# Fitting an antibody to a DUF2267 protein

An isoleucine on one of the target's helices sits at the heart of this site, with both antibody chains gathered around it. The target is a DUF2267 domain-containing protein from Nostocales, possibly shown here as a single domain.

Target sequence: MEYEQFLDAASQLPFIPDRETADAAVKAVLGILASKLDEEQAHQLTDNLPEPLNYQRLHSHQARKLPISADEYIAVICEQFKLDDIQASELIQETLRVTKEAVKDKIQELTSRLPADWSALIEAA

Starting antibody Fv: VH: EVHLVESGGGLVQPGRSLRLSCAASGFTFSDYAMHWVRQAPGKGLEWVSDITDTGSRTGYADSVKGRFTVSRDNAKNSLYLQMNSLRGEDTAIYYCAKAARIGGRSSNRLMDVWGQGTTVTVSS VL: DIQMTQSPILLSASVGDRVTITCRASQSVLSFLNWYQQRTNGSPRLLIYAASNLLSGVPSRFSGSGSGTDFTLTINSLQPDDEADYYCQQILKSRHLTFGAGTRLEIK

A model of the two together, with the target as the first chain:
């Protein structure tokens, strides 16, 4: 799995205007997810992702996981990229679709450990 | 004015194939995702398929996956549904629907304009 | 697939009444739920998107609320033209957009 596949997937969305925005979007989506996870789960996620999607880049908060809801996750992406909530959900889900291909069976373990709202969003991808 | 017209419905025997078309006008067709939704006689709505604006991605309901293929021709402003291995439970009115535009942006999940539908009857 | 359960199946009301139609999802869809109207012999019409957002051109007597698994469509001051079937639809799960079975609203 190459990083270009993440960029290609994000770039197909009509509201992502260029590859620089796609790069920022992929990193934001996965950075928040990785920071929601505890240290062990964040490594489990990032160890299967291509560079530059590594633990140090994505898990910006030390050992403590972010206490945010799935709605707050969507809201952060809305604000950062000037999207409505449906567009932000599409960006998140498209990025997570490619992530699921990269991490394969491990996504089920991550989903089972998350609150129901996060699990619903990730499973919908 | 946005206008969608479905065609290609008819009476067919089980196991046969049918191809539906949806002709679009009044908007830039290539900017919008499109959907197929069906409604069995006396029943509710069932989402069938979607396709992105470029045609790069498609989706299908489990009930039709492997048998139906959605496609589009942006040069002809046309959406298609190829229906193979038809079954009695595929009997329905088939609608095409256009993705909505919210705040000058489109959303692939919102169906704001629908056609009048074309009827498919699968019966021996 | 996410199952969408509507109630009541049939609702009878008078012009001027306030009516409420409910929709329940088998699992959380967050706020990603649409409401559609379909008049007899007509095509569906989008009324409300993302639980509570009224589409442009839809009368303000329509409103939506809810999140997670439980959602409502409310029609204030029912009008004769509101006689129709009403459908909810979850829009959280891409490529699997499920509808409820519908609620028939009849005017007495």
């Amino acid at each position: 799995m190459e990083y270009e596949q993440f960029l290609d997937a994000a770039s197909q969305l009509p509201f992502i205007p260029d590859r620089e925005t796609a790069d920022a979007a992929v990193k934001a989506v996965l950075g928040i997810l990785a920071s929601k996870l505890d240290e062990e789960q964040a490594h489990q996620l990032t160890d299967n992702l291509p560079e530059p999607l590594n633990y140090q880049r994505l898990h910006s908060h030390q050992a403590r996981k972010l206490p945010i809801s799935a709605d707050e996750y969507i809201a952060v992406i809305c604000e950062q990229f000037k999207l409505d909530d449906i567009q932000a959900s599409e960006l998140i889900q498209e990025t997570l679709r490619v992530t699921k291909e990269a991490v394969k069976d491990k996504i089920q373990e991550l989903t089972s450990r998350l609150p129901a709202d996060w699990s619903a969003l990730i499973e919908a991808a | 004015e946005v206008h969608l017209v479905e065609s290609g419905g008819g009476l067919v025997q089980p196991g046969r194939s049918l191809r539906l078309s949806c002709a679009a006008s009044g908007f830039t067709f290539s900017d919008y995702a499109m959907h197929w939704v069906r409604q069995a006689p006396g029943k509710g709505l069932e989402w069938v398929s979607d396709i992105t604006d470029t045609g790069s991605r498609t989706g299908y309901a489990d009930s039709v996956k492997g048998r139906f293929t959605v496609s589009r021709d942006n040069a002809k402003n046309s959406l298609y549904l190829q229906m193979n291995s038809l079954r009695g439970e595929d009997t329905a009115i088939y609608y095409c629907a256009k993705a909505a535009r919210i705040g000058g942006r489109s959303s692939n999940r919102l169906m704001d304009v629908w056609g009048q539908g074309t009827t498919v009857t699968v019966s021996s | 697939d996410i199952q969408m359960t509507q109630s009541p199946i049939l609702l009878s009301a008078s012009v001027g009444d306030r009516v409420t139609i409910t929709c329940r999802a088998s699992q959380s869809v967050l706020s990603f739920l649409n409401w559609y109207q379909q008049r007899t012999n007509g095509s569906p019409r989008l009324l409300i998107y993302a639980a509570s957002n009224l589409l442009s051109g839809v009368p303000s007597r329509f409103s939506g609320s809810g999140s997670g698994t439980d959602f409502t469509l409310t029609i204030n001051s029912l009008q004769p033209d509101d006689e129709a079937d009403y459908y909810c639809q979850q829009i959280l799960k891409s490529r699997h957009l499920t509808f409820g079975a519908g609620t028939r609203l009849e005017i007495k």

HC and LC mark the antibody's heavy and light chains, each numbered sequentially. Every structure and binding outcome below is computed, and none is measured.

At the start, LC F32, Y49 and I91 and HC L110 surround that isoleucine, target I86. HC R57 forms a salt bridge with target E94, while LC L92 and K93 lie against the target's C-terminal end. Each variant is built on, and compared with, the best so far, called the working design.

## Variant 1

Q: Is LC S28→L predicted to bind less well than the starting design?

A: No, better binding is predicted. In CDR-L1, the serine only grazes target A120, whereas leucine rests against both A116 and A120. Covering these small nonpolar side chains probably outweighs the contact lost between LC L30 and target A70. The mutation joins the working design.

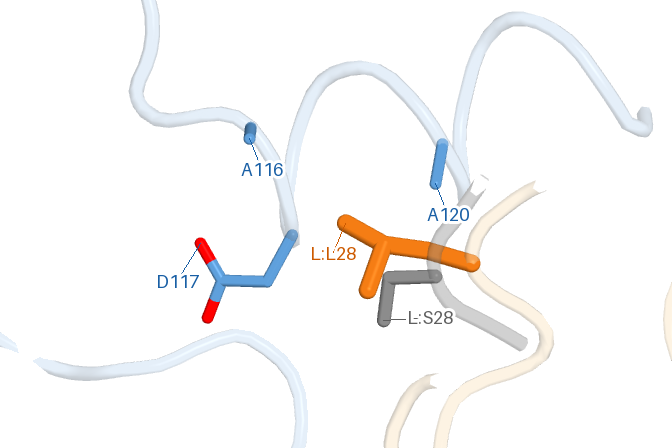
LC S28→L near target A116, D117 and A120, with the old side chain gray, the new one orange and target residues blue. Here and below, any dashes link polar atoms that lie close in one sampled model; some don't hold up in repeat predictions, and the text doesn't count them.

## Variant 2

Q: Is a colleague right to expect poorer binding from LC L30→V?

A: Yes, predicted binding is far poorer. This CDR-L1 leucine leans on target D117, but with valine the complex cannot be placed reliably. Valine is shorter and branches next to the backbone, so it may lack the reach or shape needed here. L30 stays.

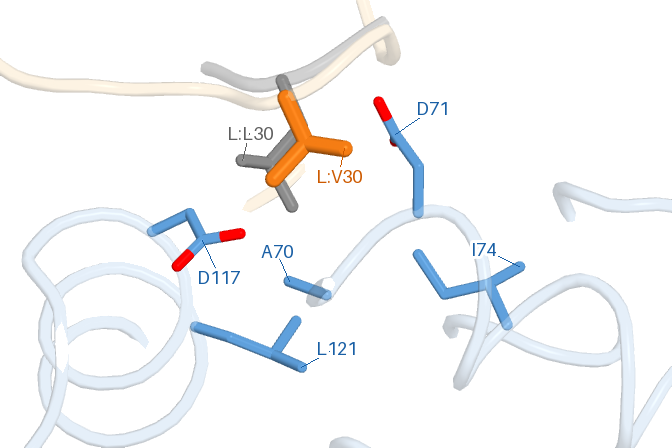
LC L30→V, with target A70, D71, I74, D117 and L121.

## Variant 3

Q: Is LC Y49→P predicted to be a weaker or stronger partner for the target?

A: Neither, by prediction. The framework tyrosine lies against target I86, which proline hardly reaches. HC I102 also leaves target D84, and HC R105 leaves target F15. These contacts seem dispensable, perhaps because other residues still cover I86. The working design is unchanged.

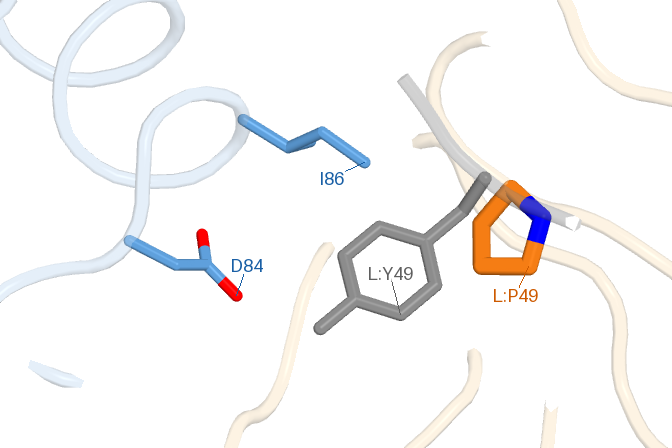
LC Y49→P, with target D84 and I86.

## Variant 4

Q: Does predicted binding get worse or better with HC S106→Q?

A: Most likely neither, the model suggests. This CDR-H3 serine brushes target P14, F15 and Q87. The longer glutamine settles against P14, and its backbone hydrogen-bonds to Q87. The HC I102 and R105 contacts lost in variant 3 disappear again, so gains and losses may cancel. S106 stays.

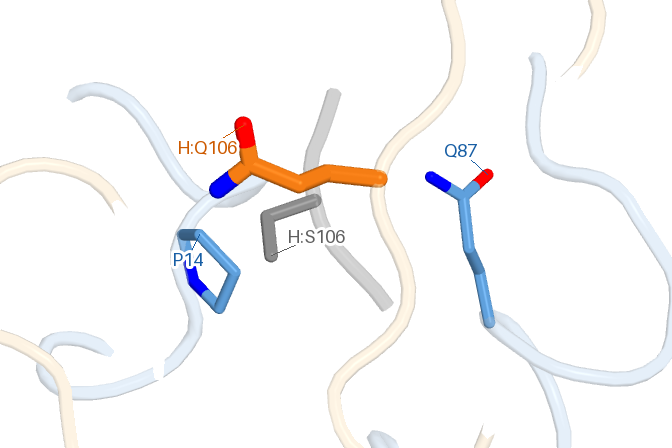
HC S106→Q, with target P14 and Q87.

## Variant 5

Q: Suppose someone swapped in LC L28→S and LC L92→F. Would that be an upgrade?

A: No, it is a predicted downgrade. In CDR-L3, phenylalanine keeps the leucine's backbone hydrogen bond to target Q93 and its contact with A124, and adds A120 and L121. LC S94 also bonds to Q93. However, serine at LC 28 gives up target A116 and A120, and LC L30 loses D117. Undoing variant 1 plausibly contributes, though the phenylalanine's own effect is not isolated. Neither mutation is kept.

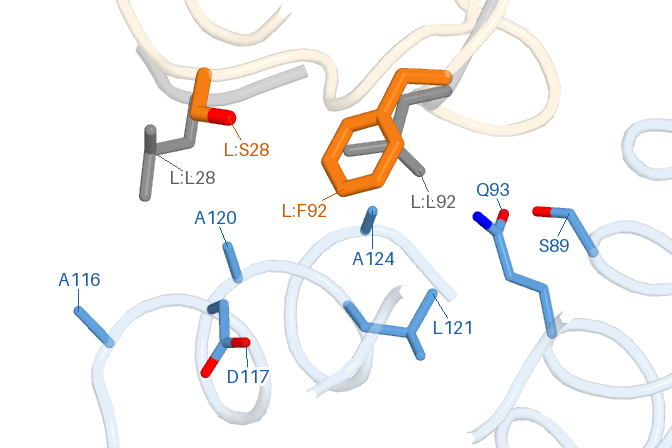
LC L92→F and LC L28→S, with target S89, Q93, A116, D117, A120, L121 and A124.

## Variant 6

Q: Is weaker binding predicted for LC F32→Y?

A: No, comparable binding is predicted. Either ring at this CDR-L1 position sits against target I74, D85, I86 and S89. The tyrosine adds a hydrogen bond to the backbone of D85, and the HC R109 backbone gains one to target E90. Such bonds may only repay the cost of displacing water. F32 stays.

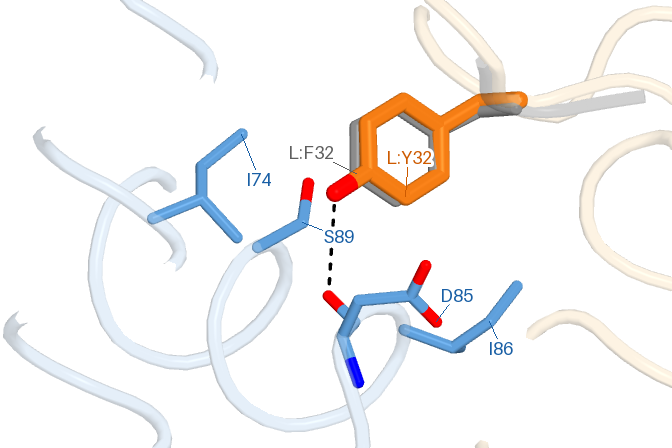
LC F32→Y, with target I74, D85, I86 and S89.

## Variant 7

Q: A colleague thinks LC L30→F is predicted to bind more poorly. Is that so?

A: No, computed binding is comparable. Phenylalanine keeps the leucine's contact with target D117 and extends to A70 and L121. Meanwhile LC L28 loses target A116, and HC I102 and R105 lose target D84 and F15. Alongside the valine result, this suggests the position accepts extra bulk more readily than a short, branched side chain. L30 is retained.

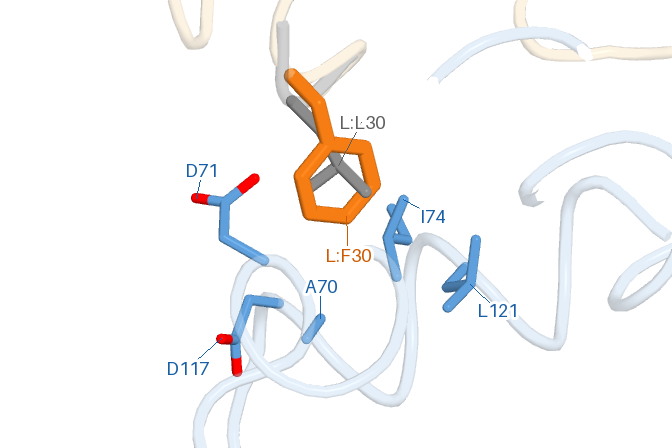
LC L30→F, with target A70, D71, I74, D117 and L121.

## Variant 8

Q: Is LC A50→P expected to be a weaker or stronger partner?

A: Apparently neither, in the model. Alanine and proline both touch target I86 from CDR-L2, and either compact, nonpolar residue seems adequate. The HC I102 and R105 contacts with target D84 and F15 drop out once more without evident cost. A50 stays.

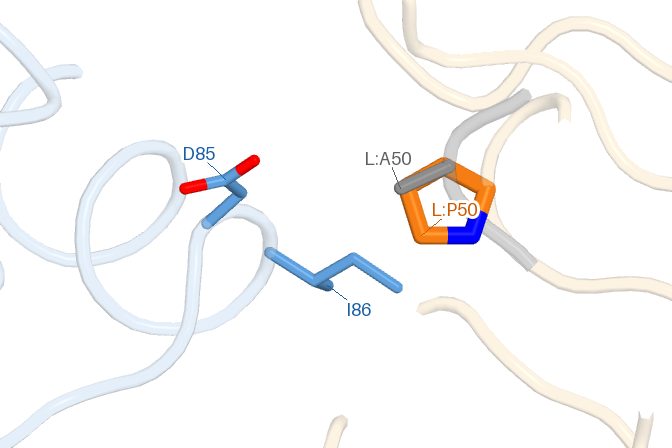
LC A50→P, with target D85 and I86.

## Variant 9

Q: Does computed binding get worse or better with LC L92→Y?

A: Far worse, the prediction says. Leucine lies against target A124 and bonds to Q93 through its backbone, while tyrosine yields no trustworthy arrangement of the complex. Since phenylalanine could be seated here in variant 5, the added hydroxyl may fit badly near target A120 and L121, though no contacts confirm this. L92 stays.

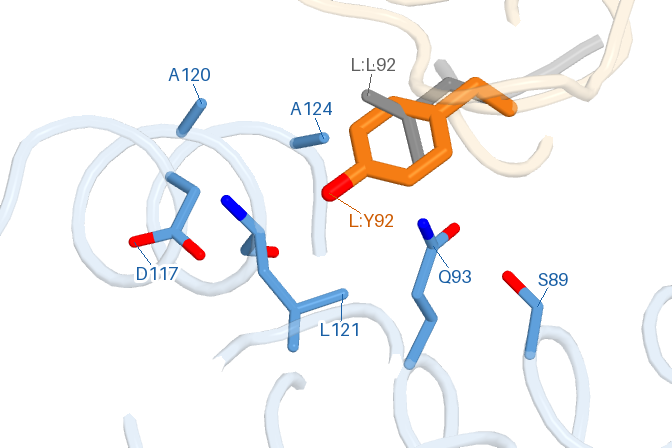
LC L92→Y, with target S89, Q93, D117, A120, L121 and A124.

## Variant 10

Q: Suppose HC G103→N and LC K93→S went in together. Would that be an upgrade?

A: Yes, a predicted upgrade. In CDR-H3, glycine has no consistent contact, and asparagine just skims target D84. In CDR-L3, serine preserves the lysine's contact with target A124 and adds a hydrogen bond to that residue's backbone. A short polar side chain may suit the helix end, but the credit cannot be divided between the mutations. Both enter the working design.

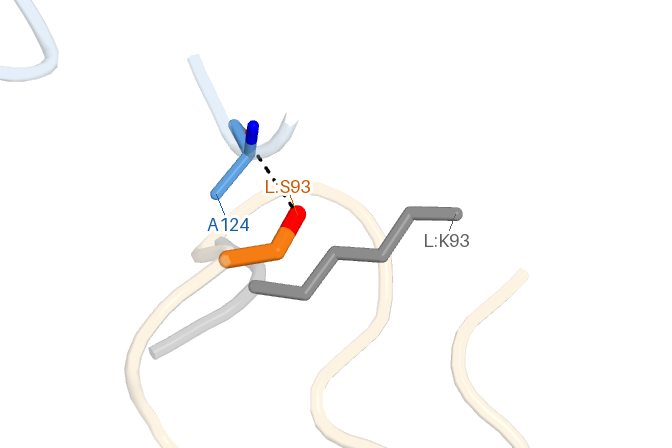
LC K93→S, with target A124.

## Variant 11

Q: Is LC A50→L with LC S93→T predicted to bind less well?

A: Yes, weaker binding is predicted. Leucine still touches target I86, and threonine keeps both of the serine's interactions with target A124. LC L92 gains target A120, but LC Y49 loses I86 and HC R109 loses a hydrogen bond to target S89. Added bulk may crowd the neighbors, although the contacts do not clearly explain the decline or single out either mutation. Both are dropped.

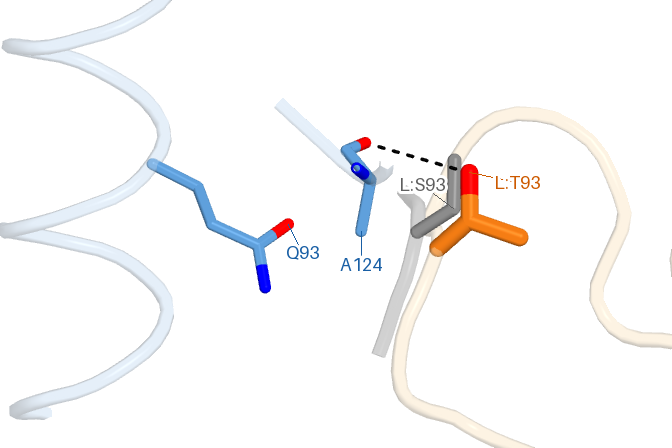
LC S93→T, with target Q93 and A124.

## Variant 12

Q: Is a colleague right that HC R57→S with LC F32→S is expected to bind more poorly?

A: Yes, according to the prediction. In CDR-H2, arginine pairs with target E94 and lies against Q12 and the like-charged R97, whereas serine only skims Q12. At LC 32, serine abandons target I74, D85 and I86 and scarcely meets S89. CDR-H3 gains some contacts and loses others. Removing the salt bridge, the ring or both probably causes the decline. Neither mutation is kept.

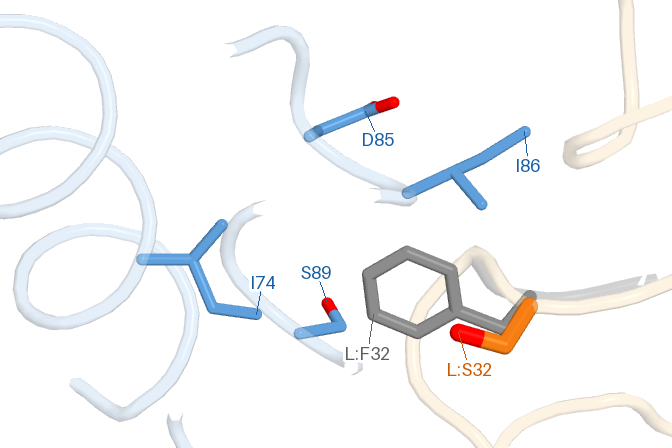
LC F32→S, with target I74, D85, I86 and S89.

## Variant 13

Q: With HC R57→Y and LC I91→T, is the antibody predicted to be a weaker or stronger partner?

A: Weaker, it appears from the model. Tyrosine keeps the contact with target Q12 but has no charge to pair with E94. In CDR-L3, the smaller, more polar threonine nearly lets go of target I86, which isoleucine covers. Either loss could matter, and the working design stays as it is.

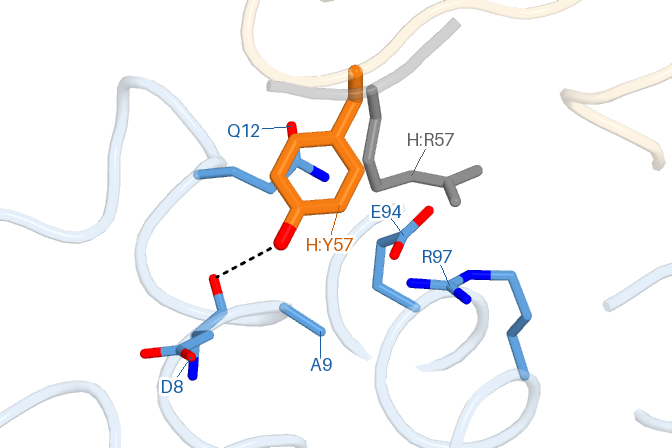
HC R57→Y, with target D8, A9, Q12, E94 and R97.

## Variant 14

Q: Does predicted binding get worse or better with HC R105→Y?

A: Far better, the prediction says. Arginine touches target F15, while tyrosine lies against both P14 and F15, a loop surface that plausibly suits an aromatic ring better than a charge. The rest of CDR-H3 adjusts: HC I102 meets target I86, and HC N103 contacts target Q87 and hydrogen-bonds to the K82 backbone. The gain comes despite HC N108 and R109 losing hydrogen bonds to target E90 and S89, and HC L110 leaving I86. The mutation is kept.

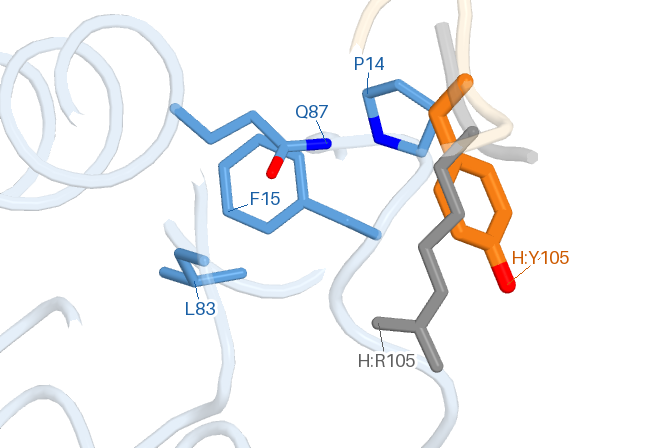
HC R105→Y, with target P14, F15, L83 and Q87.

## The resulting design

The best design carries LC S28→L, LC K93→S, HC G103→N and HC R105→Y. It is predicted to bind far better than the start, with a confidently modelled interface.

Final sequence: VH: EVHLVESGGGLVQPGRSLRLSCAASGFTFSDYAMHWVRQAPGKGLEWVSDITDTGSRTGYADSVKGRFTVSRDNAKNSLYLQMNSLRGEDTAIYYCAKAARINGYSSNRLMDVWGQGTTVTVSS VL: DIQMTQSPILLSASVGDRVTITCRASQLVLSFLNWYQQRTNGSPRLLIYAASNLLSGVPSRFSGSGSGTDFTLTINSLQPDDEADYYCQQILSSRHLTFGAGTRLEIK

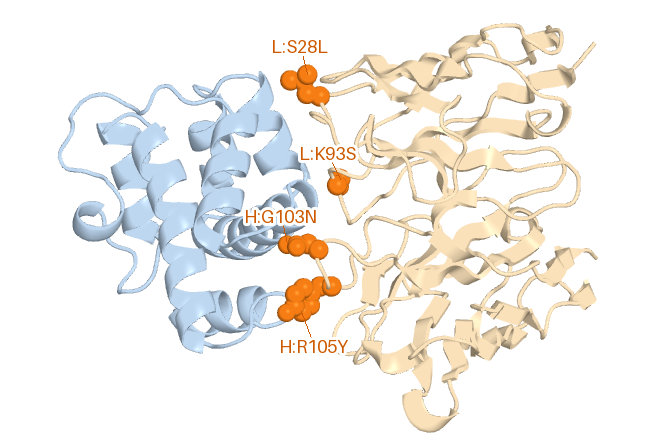
The whole final complex, with the target pale blue, the antibody pale orange and side chains that differ from the start as orange spheres.

## What this target wants

The predictions favor nonpolar cover around target I86, supplied by a ring at LC 32, isoleucine at LC 91 and a compact residue at LC 50. The ring at LC 49 appears optional. The clearest single gains come from tyrosine at HC 105, against target P14 and F15, and leucine at LC 28, beside target A116.

Polar contacts complete the favored interface: HC R57 pairs with target E94, HC N103 bonds to K82 and Q87, and LC S93 bonds to the A124 backbone. Support for these residues, and for LC I91 and the LC 32 ring, comes from paired mutations, so their individual worth is uncertain.

The predictions weigh most heavily against valine at LC 30 and tyrosine at LC 92, and leucine serves at both. They also discourage enlarging LC 50 and 93 together, or giving up HC R57 while shrinking LC 32 or 91. An extra hydrogen bond or a larger side chain does not by itself ensure better predicted binding.